# Mutating a minibinder against Drosophila Neurexin 1

The target is the laminin G-like domain of Neurexin 1 from Drosophila melanogaster.

Target sequence: DPVTFTTRESHLVLPPWETGKQSSISFKFRTKEPNGIIVLATGSKQPRAKNPVLIAIELLNGHIYIHLDLGSGASKVRASRRRVDDGDWHDLILRRNGRDAKVSVDGVWNDFRTPGDGTILELDGHMYLGGVGPAYNSVSWPAAIWTATLRQGFVGCLRDLVLSGKAIDIAAFARVQDSASVKPSC

Starting binder sequence: SVEEEIAEDEEAIRILDAIIEILKKMRKRAGPERRPVILDILNALVMMRNDVKQRLKEHREEARQ

Co-folded model of the target and the binder:
Amino acid sequence: DPVTFTTRESHLVLPPWETGKQSSISFKFRTKEPNGIIVLATGSKQPRAKNPVLIAIELLNGHIYIHLDLGSGASKVRASRRRVDDGDWHDLILRRNGRDAKVSVDGVWNDFRTPGDGTILELDGHMYLGGVGPAYNSVSWPAAIWTATLRQGFVGCLRDLVLSGKAIDIAAFARVQDSASVKPSC
Amino acid sequence: SVEEEIAEDEEAIRILDAIIEILKKMRKRAGPERRPVILDILNALVMMRNDVKQRLKEHREEARQ
Repeated sequence: DPVTFTTRESHLVLPPWETGKQSSISFKFRTKEPNGIIVLATGSKQPRAKNPVLIAIELLNGHIYIHLDLGSGASKVRASRRRVDDGDWHDLILRRNGRDAKVSVDGVWNDFRTPGDGTILELDGHMYLGGVGPAYNSVSWPAAIWTATLRQGFVGCLRDLVLSGKAIDIAAFARVQDSASVKPSC
Repeated sequence: SVEEEIAEDEEAIRILDAIIEILKKMRKRAGPERRPVILDILNALVMMRNDVKQRLKEHREEARQ
């Protein structure tokens, strides 16, 4: 079932996303707002790694940007060709095998690859949807993830979240978190 | 049998729903130190429920074949 993030402060917290050398995420979203962090998930810095691992998916000026760092440096990719803040449903699919990733928005694919030799995405922190909430004070991310840095949460609808082949009932998480600002409907 | 597996999954969901409802009420009454801990437990239980529900769906499809 879909959920609605009704304000810039609305968010959901999910258990850590179990990932590894291969991972995928897909979802559908609908919004009329041009800016907002949709997904933010981080992991601990590995020994000898340059950076902590992370994945972020944000809307910036009506376009989807993917941030991915496997510990050896970030990739930032604009995944949408047209603006997606038009009030219609849009589909995002991200697939990764090691350093190689493919992202689709509305069936238009872009390939990209993270730098260096890191191949493992180990996200041992919580997974945040629609915003980070109070955890903005404790979670860190690169400043270039503009919507997280500016604490601009996603306002809109999200549905059909699939994490590495597992369909996630995001409305069930919304119901237990009792946030008045996240509705378990759209 | 697949019918036994369906019954087990249905019971697991019933038990998880009961525990989730208890913890939801506990969280509402809890102080600020306990609320995040209870939420982490709730989210883990919701994910367990999600996994059982997917398995139940698969078993029900098998039973129709």

All structures here are models, and every effect on binding is a computed estimate that no experiment has tested.

## Step 1: K to L at position 24, D to N at 51, Q to N at 54

On the binder's first helix, K24 rests against target V176. On its second, D51 forms a salt bridge with target K166, and Q54 grazes A167. Are these mutations predicted to improve or worsen binding?

Result: They improve it in the model, so this variant replaces the start as the reference, the best design so far.

L24 offers V176 a hydrophobic partner, N51 hydrogen-bonds to K166, and the shorter N54 hydrogen-bonds to A167's backbone. These may together outweigh a lost bond between binder D40 and target H126.

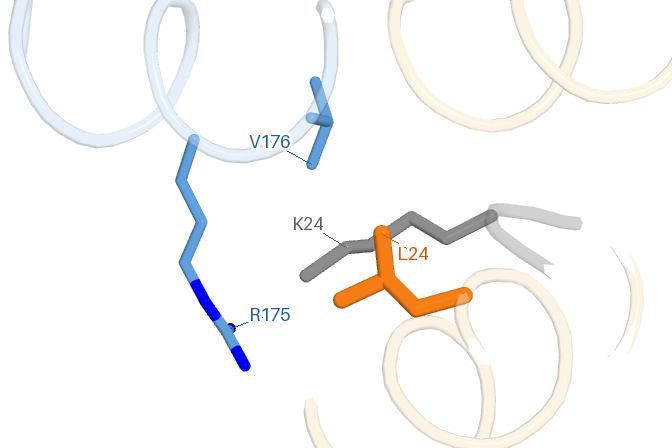
K to L at position 24 near R175 and V176, with the old side chain gray, the new one orange and target residues blue. Here and below, any dashes link polar atoms that lie close in one sampled model; the description keeps to bonds found in a majority of the models.

## Step 2: L to Q at position 24, N to W at 54

Binder L24 lies against target V176, and N54 bonds to A167's backbone. Should we expect a stronger or weaker binder than the reference?

Result: A weaker one is predicted.

Q24 still meets V176, but with a polar side chain, and W54 leans on A167 without the hydrogen bond. Binder L42 also loses V176. Either mutation could be responsible.

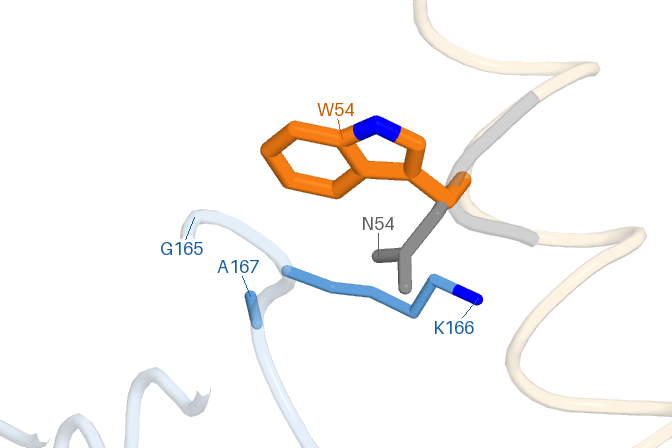
N to W at position 54, with target G165, K166 and A167.

## Step 3: R to V at position 27, L to Y at 42

From the first helix, binder R27 bonds to target V176's backbone and pairs with D178. From the second, L42 touches V176. How does predicted binding shift, if at all?

Result: It shifts sharply downward.

Both new residues contact V176, and Y42 bonds to A172's backbone. Valine cannot make arginine's polar interactions, however, and binder N43, V46 and K53 lose contacts too, suggesting a disturbed fit.

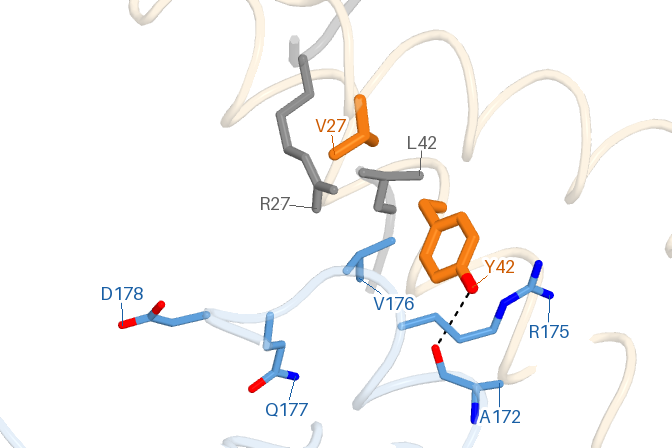
R to V at position 27 and L to Y at 42, near target A172, V176 and D178.

## Step 4: R to L at position 27, M to F at 47

Binder R27 holds target V176 and D178, while M47, on the second helix, nestles against P15, I168 and F173. Does the pair improve or worsen modeled binding?

Result: It worsens the prediction greatly.

L27 has no lasting hold on the target, and F47 keeps P15 and F173 but misses I168. Both losses plausibly matter, despite a new salt bridge from binder R49 to target D169.

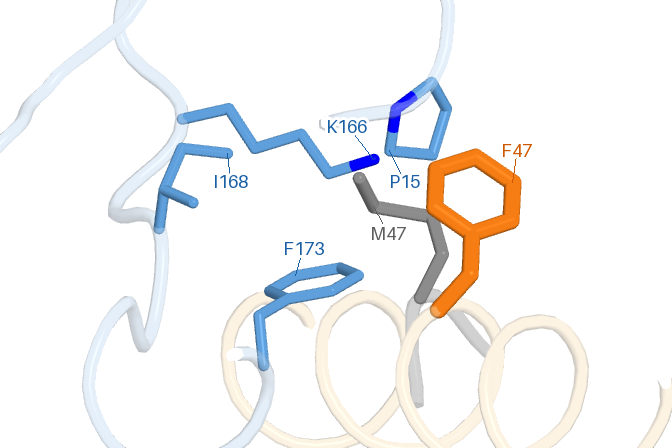
M to F at position 47, with target P15, I168 and F173.

## Step 5: M to W at position 47, N to Y at 54

Binder M47 covers the target's hydrophobic P15, I168 and F173, and N54 bonds to A167. Is the variant predicted to be stronger or weaker?

Result: It is modeled as weaker.

W47 keeps all of methionine's partners, whereas Y54 trades the backbone bond for contact with K166. That makes position 54 the likelier culprit, though neither mutation is tested alone.

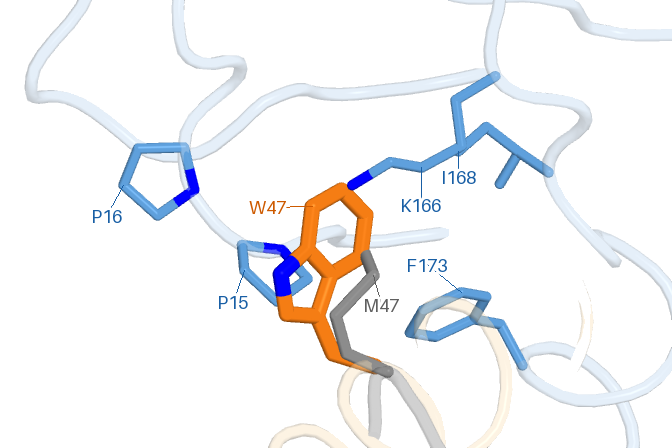
M to W at position 47, with target P15, I168 and F173.

## Step 6: R to Y at position 27, N to K at 50, N to F at 54

Each old residue hydrogen-bonds to target backbone: R27 at V176, N50 at A167 and D169, and N54 at A167. Which way, if any, does computed binding move?

Result: It moves far downward.

The model cannot place this binder reliably, so its contacts are unknown. Replacing backbone anchors on both helices at once may leave too little to orient it.

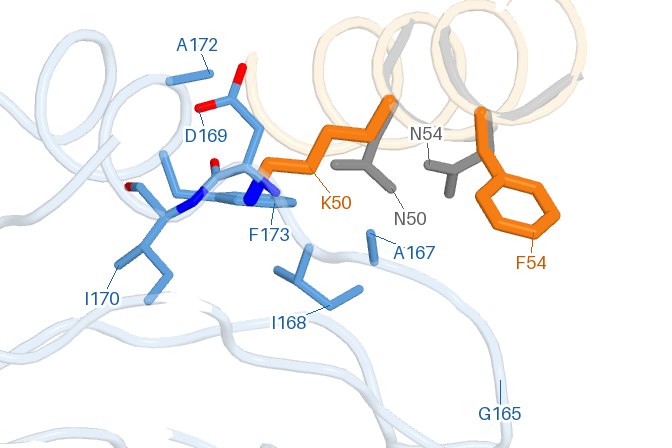
N to K at position 50 and N to F at 54 near target A167 and D169, with the variant overlaid on the earlier design's pose.

## Step 7: I to W at position 20, L to W at 24

On the binder's first helix, I20 brushes target R175 and V176, and L24 sits against V176. Would tryptophans improve or worsen the binding estimate?

Result: They worsen it considerably.

No trustworthy binding arrangement emerges. Two bulky rings a helical turn apart may crowd the target's short helix, but that is a guess.

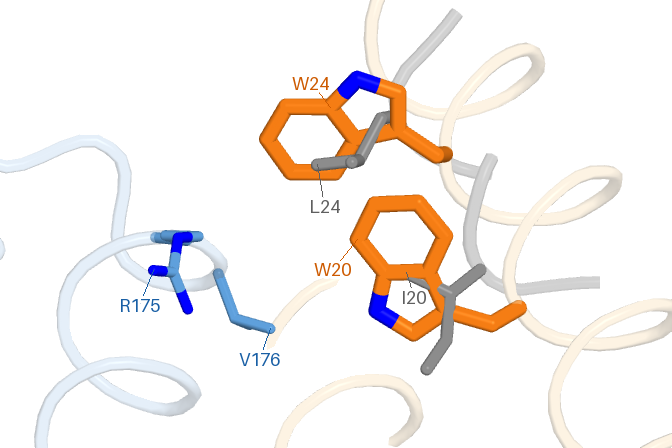
I to W at position 20 and L to W at 24, beside target R175 and V176.

## Step 8: L to V at position 24, L to F at 42

Both binder leucines contact target V176, from different helices. Does the model make this a stronger binder or a weaker one?

Result: A much weaker one is predicted.

F42 still touches V176, but V24 no longer does so consistently. Valine is probably too short here, and the larger ring at 42 may also fit poorly.

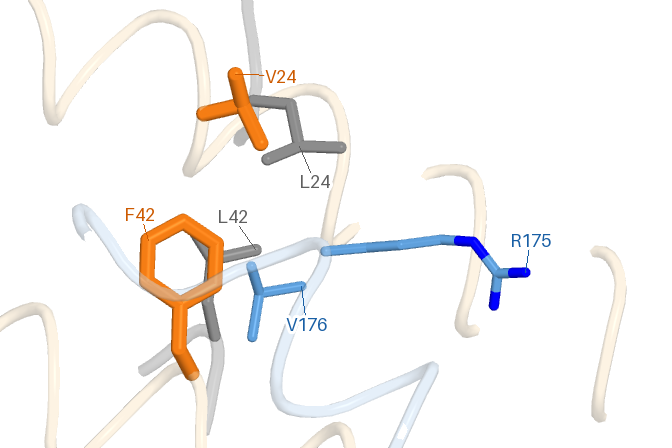
L to V at position 24 and L to F at 42, near target R175 and V176.

## Step 9: L to K at position 24, N to Q at 54

These mutations restore starting residues where binder L24 meets target V176 and N54 bonds to A167. What happens to predicted binding?

Result: It drops steeply.

K24 brings a charge beside V176, and Q54 only skims A167. Since N51 remains, the gain in step 1 probably depends on L24, N54 or both.

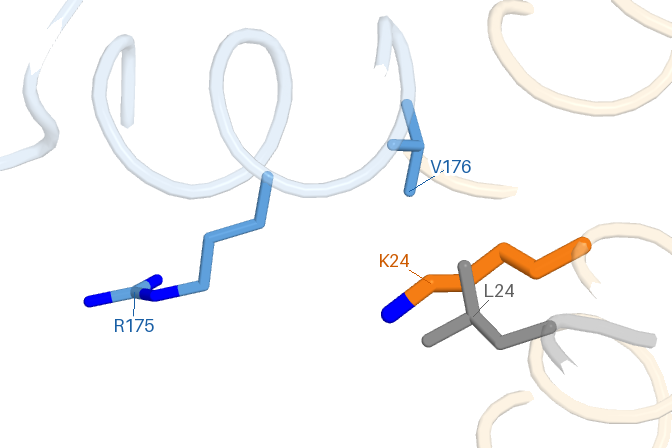
L to K at position 24, beside target R175 and V176.

## Step 10: L to V at position 42, M to W at 47

Binder L42 touches target V176, and M47 touches P15, I168 and F173. Is binding expected to improve or worsen?

Result: Neither; it looks neutral in the model, and the reference stays.

V42 and W47 preserve those contacts. Unless their effects cancel, both positions tolerate some change in hydrophobic size, which again casts suspicion on Y54 in step 5.

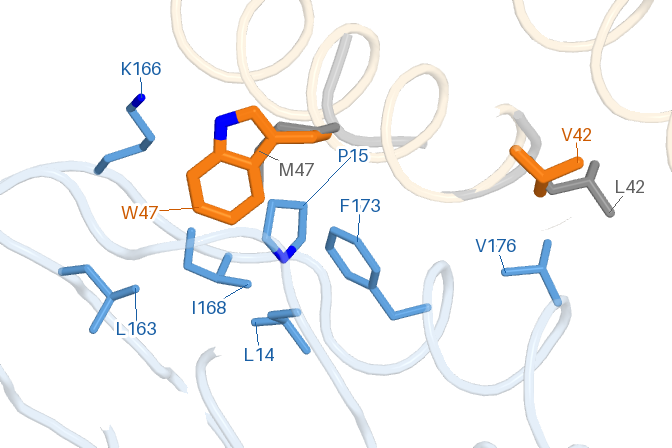
L to V at position 42 and M to W at 47, near target P15, I168, F173 and V176.

## Step 11: R to I at position 27, M to R at 47

Binder R27 makes polar contacts with target V176 and D178, while M47 occupies the patch around F173. Is the modeled binder stronger or weaker?

Result: It is predicted to be far weaker.

Its placement is too uncertain to read contacts from. Isoleucine cannot replace arginine's bonds, and putting a charge on a hydrophobic patch is probably costly too.

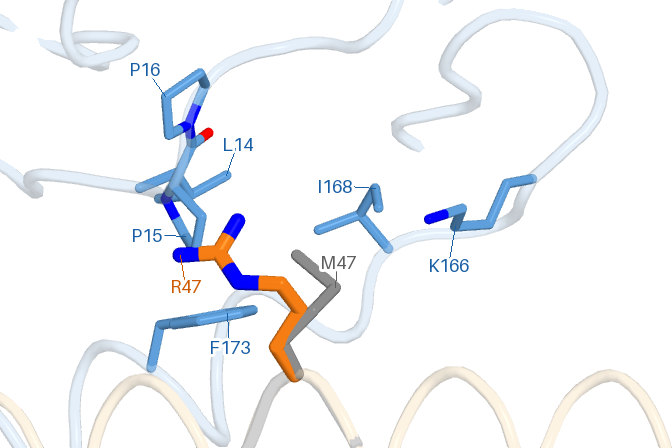
M to R at position 47 near target P15, I168 and F173, with the variant overlaid on the earlier design's pose.

## Step 12: R to K at position 27, D to E at 40

Binder R27 engages target V176 and D178, while D40, on the second helix, has no consistent partner. Does predicted binding shift?

Result: It shifts upward, and both mutations enter the reference.

K27 keeps the bond to V176's backbone, though the D178 salt bridge is absent here, and E40 finds no stable partner. Lysine preserves a long, positive hydrogen-bond donor, but the contacts do not explain the gain.

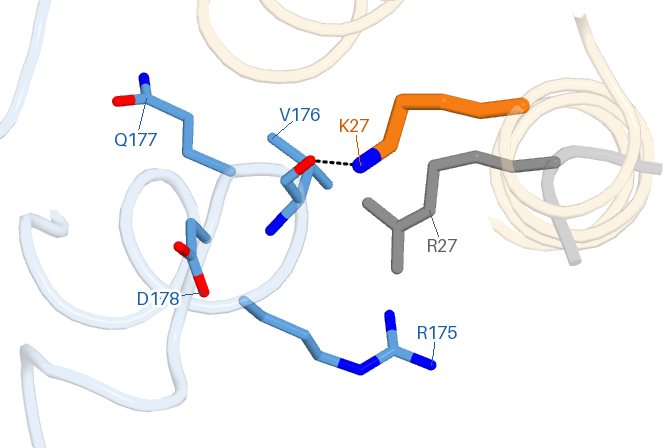
R to K at position 27, with target V176, Q177 and D178.

## Step 13: N to H at position 43, N to D at 54

On the binder's second helix, N43 hydrogen-bonds to target Q177, and N54 to A167's backbone. Do these mutations improve or worsen predicted binding?

Result: They worsen it markedly in the model.

H43 keeps Q177 and adds F173, but binder M47 loses P15 and I168. D54 merely grazes K166 and A167, perhaps because aspartate lacks asparagine's hydrogen-bond donor.

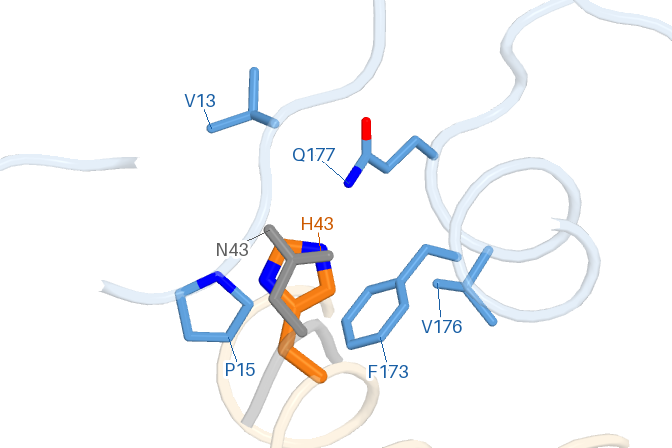
N to H at position 43, with target P15, F173 and Q177.

## Step 14: I to Y at position 20, E to P at 21

Binder I20 lightly touches target R175 and V176, and E21 forms a salt bridge with R175. Is a stronger or weaker binder expected?

Result: The prediction is much weaker.

Neither new residue holds onto the target. The salt bridge is gone, and proline, lacking a backbone NH, may also distort the first helix.

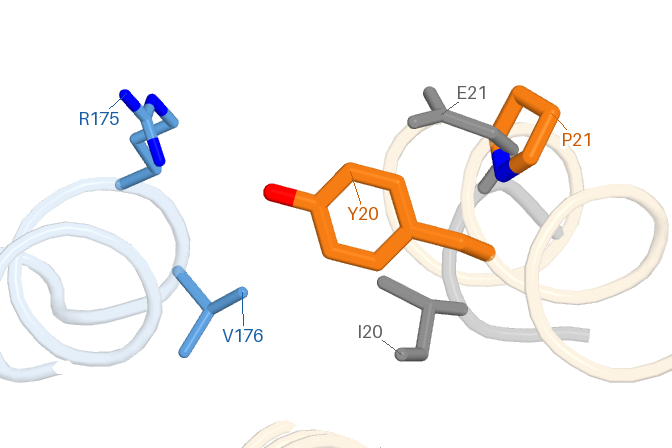
I to Y at position 20 and E to P at 21, near target R175 and V176.

## Step 15: L to T at position 39, N to L at 43

On the binder's second helix, L39 rests against target Q177 and N43 hydrogen-bonds to it. How does the binding estimate shift, if at all?

Result: Predicted binding rises, making this the new reference.

T39 only skims V176 and Q177, while L43 settles against V13 and P15. Binder R35 also gains a salt bridge with target D178. Covering the hydrophobic surface may be worth more than the Q177 bond, though the mutations share the credit.

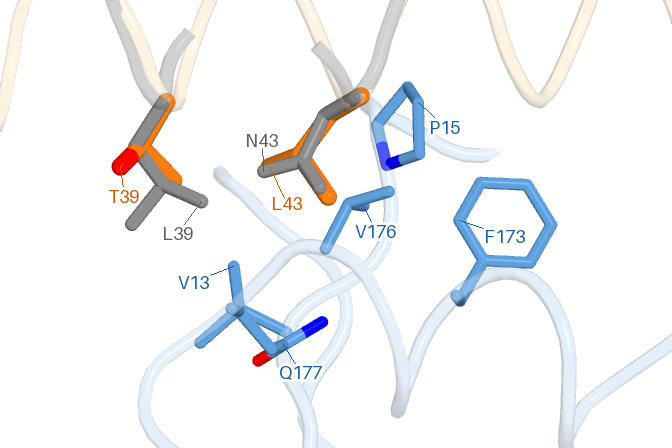
L to T at position 39 and N to L at 43, near target V13, P15 and Q177.

## Step 16: E to M at position 40, L to E at 43

In the current reference, binder E40 hydrogen-bonds to target H126, and L43 covers V13 and P15. Does this pair improve or worsen computed binding?

Result: It worsens the prediction.

M40 loses H126, E43 turns to bond with Q177, and binder M47 loses I168. Bonding to Q177 again seems a poor substitute for hydrophobic contact, although the H126 loss may contribute.

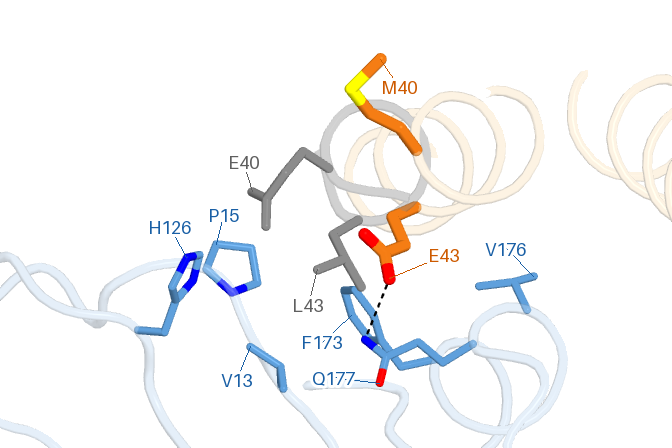
E to M at position 40 and L to E at 43, near target V13, P15, H126 and Q177.

## Step 17: E to R at position 21, L to M at 24

Binder E21 pairs with target R175, and L24 lies against V176. Is this variant predicted to be stronger or weaker?

Result: Neither; its modeled binding is about equivalent, so the reference stays.

M24 maintains the V176 contact. R21 loses R175, and binder K27 loses the D178 salt bridge it has in this reference. These bridges seem dispensable, suggesting step 14 suffers more from proline or tyrosine.

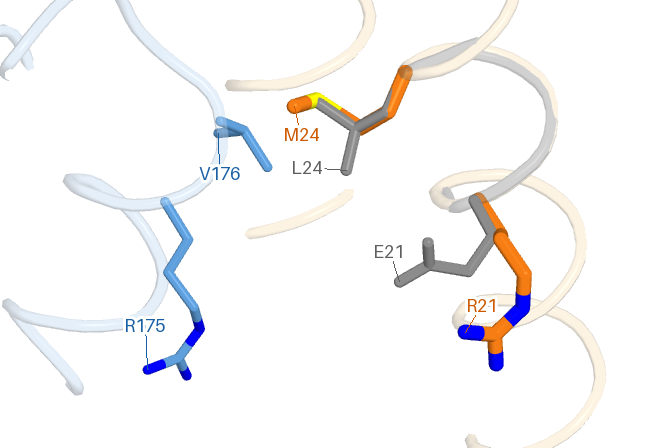
E to R at position 21 and L to M at 24, beside target R175 and V176.

## Step 18: R to Y at position 49, N to H at 51

On the binder's second helix, R49 grazes target D169, while N51 lies against K166 and hydrogen-bonds to it. Which way does modeled binding go, if it moves?

Result: The estimate goes down.

Y49 still only brushes D169, and H51 retains just a faint contact with K166. The lost hydrogen bond is a plausible cause, as is removing a positive charge near D169.

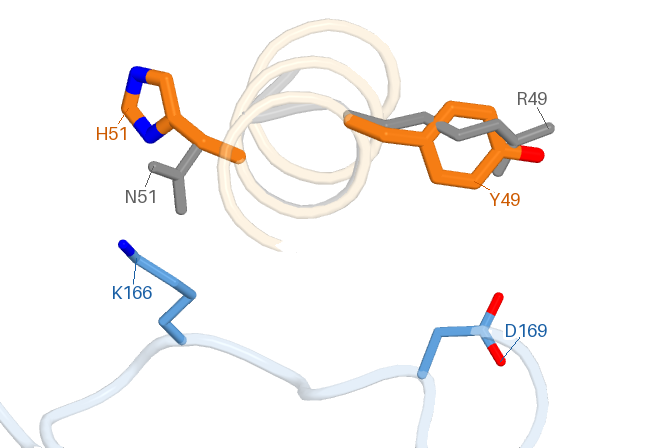
R to Y at position 49 and N to H at 51, near target K166 and D169.

## The final design

The best design comes from step 15 and carries the mutations of steps 1, 12 and 15: L24, K27, T39, E40, L43, N51 and N54. It is predicted to bind far better than the start, with a confidently modeled interface.

Final binder sequence: SVEEEIAEDEEAIRILDAIIEILLKMKKRAGPERRPVITEILLALVMMRNNVKNRLKEHREEARQ

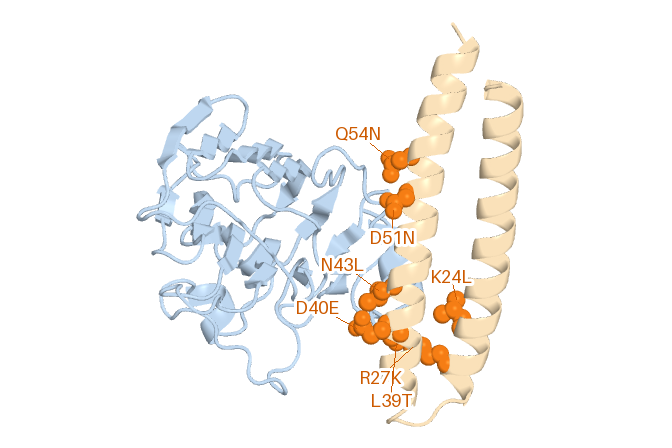
The final complex, with the target pale blue, the binder pale orange and side chains that differ from the start as orange spheres.

## What this target wants

The predictions favor a hydrophobic center. Binder L43, V46 and M47 cover target V13, P15, I168, A172 and F173, while L24 and L42 join V46 around V176. Methionine at 24, valine at 42 and tryptophan at 47 appear tolerable.

Around that center, they favor hydrogen bonds to exposed target backbone: a long, positive residue at binder position 27 for V176, and asparagines at 50 and 54 for the loop spanning A167 to D169. Binder N51 and E40 add bonds to target K166 and H126. Salt bridges to R175, D178 and D169 line the rim, though some appear expendable.

They disfavor hydrophobic or aromatic residues at binder position 27, aromatics at 20 or 42, proline at 21, charges at 24, 43 or 47, and replacing N54. Because every step combines mutations, these preferences are inferred from patterns across variants.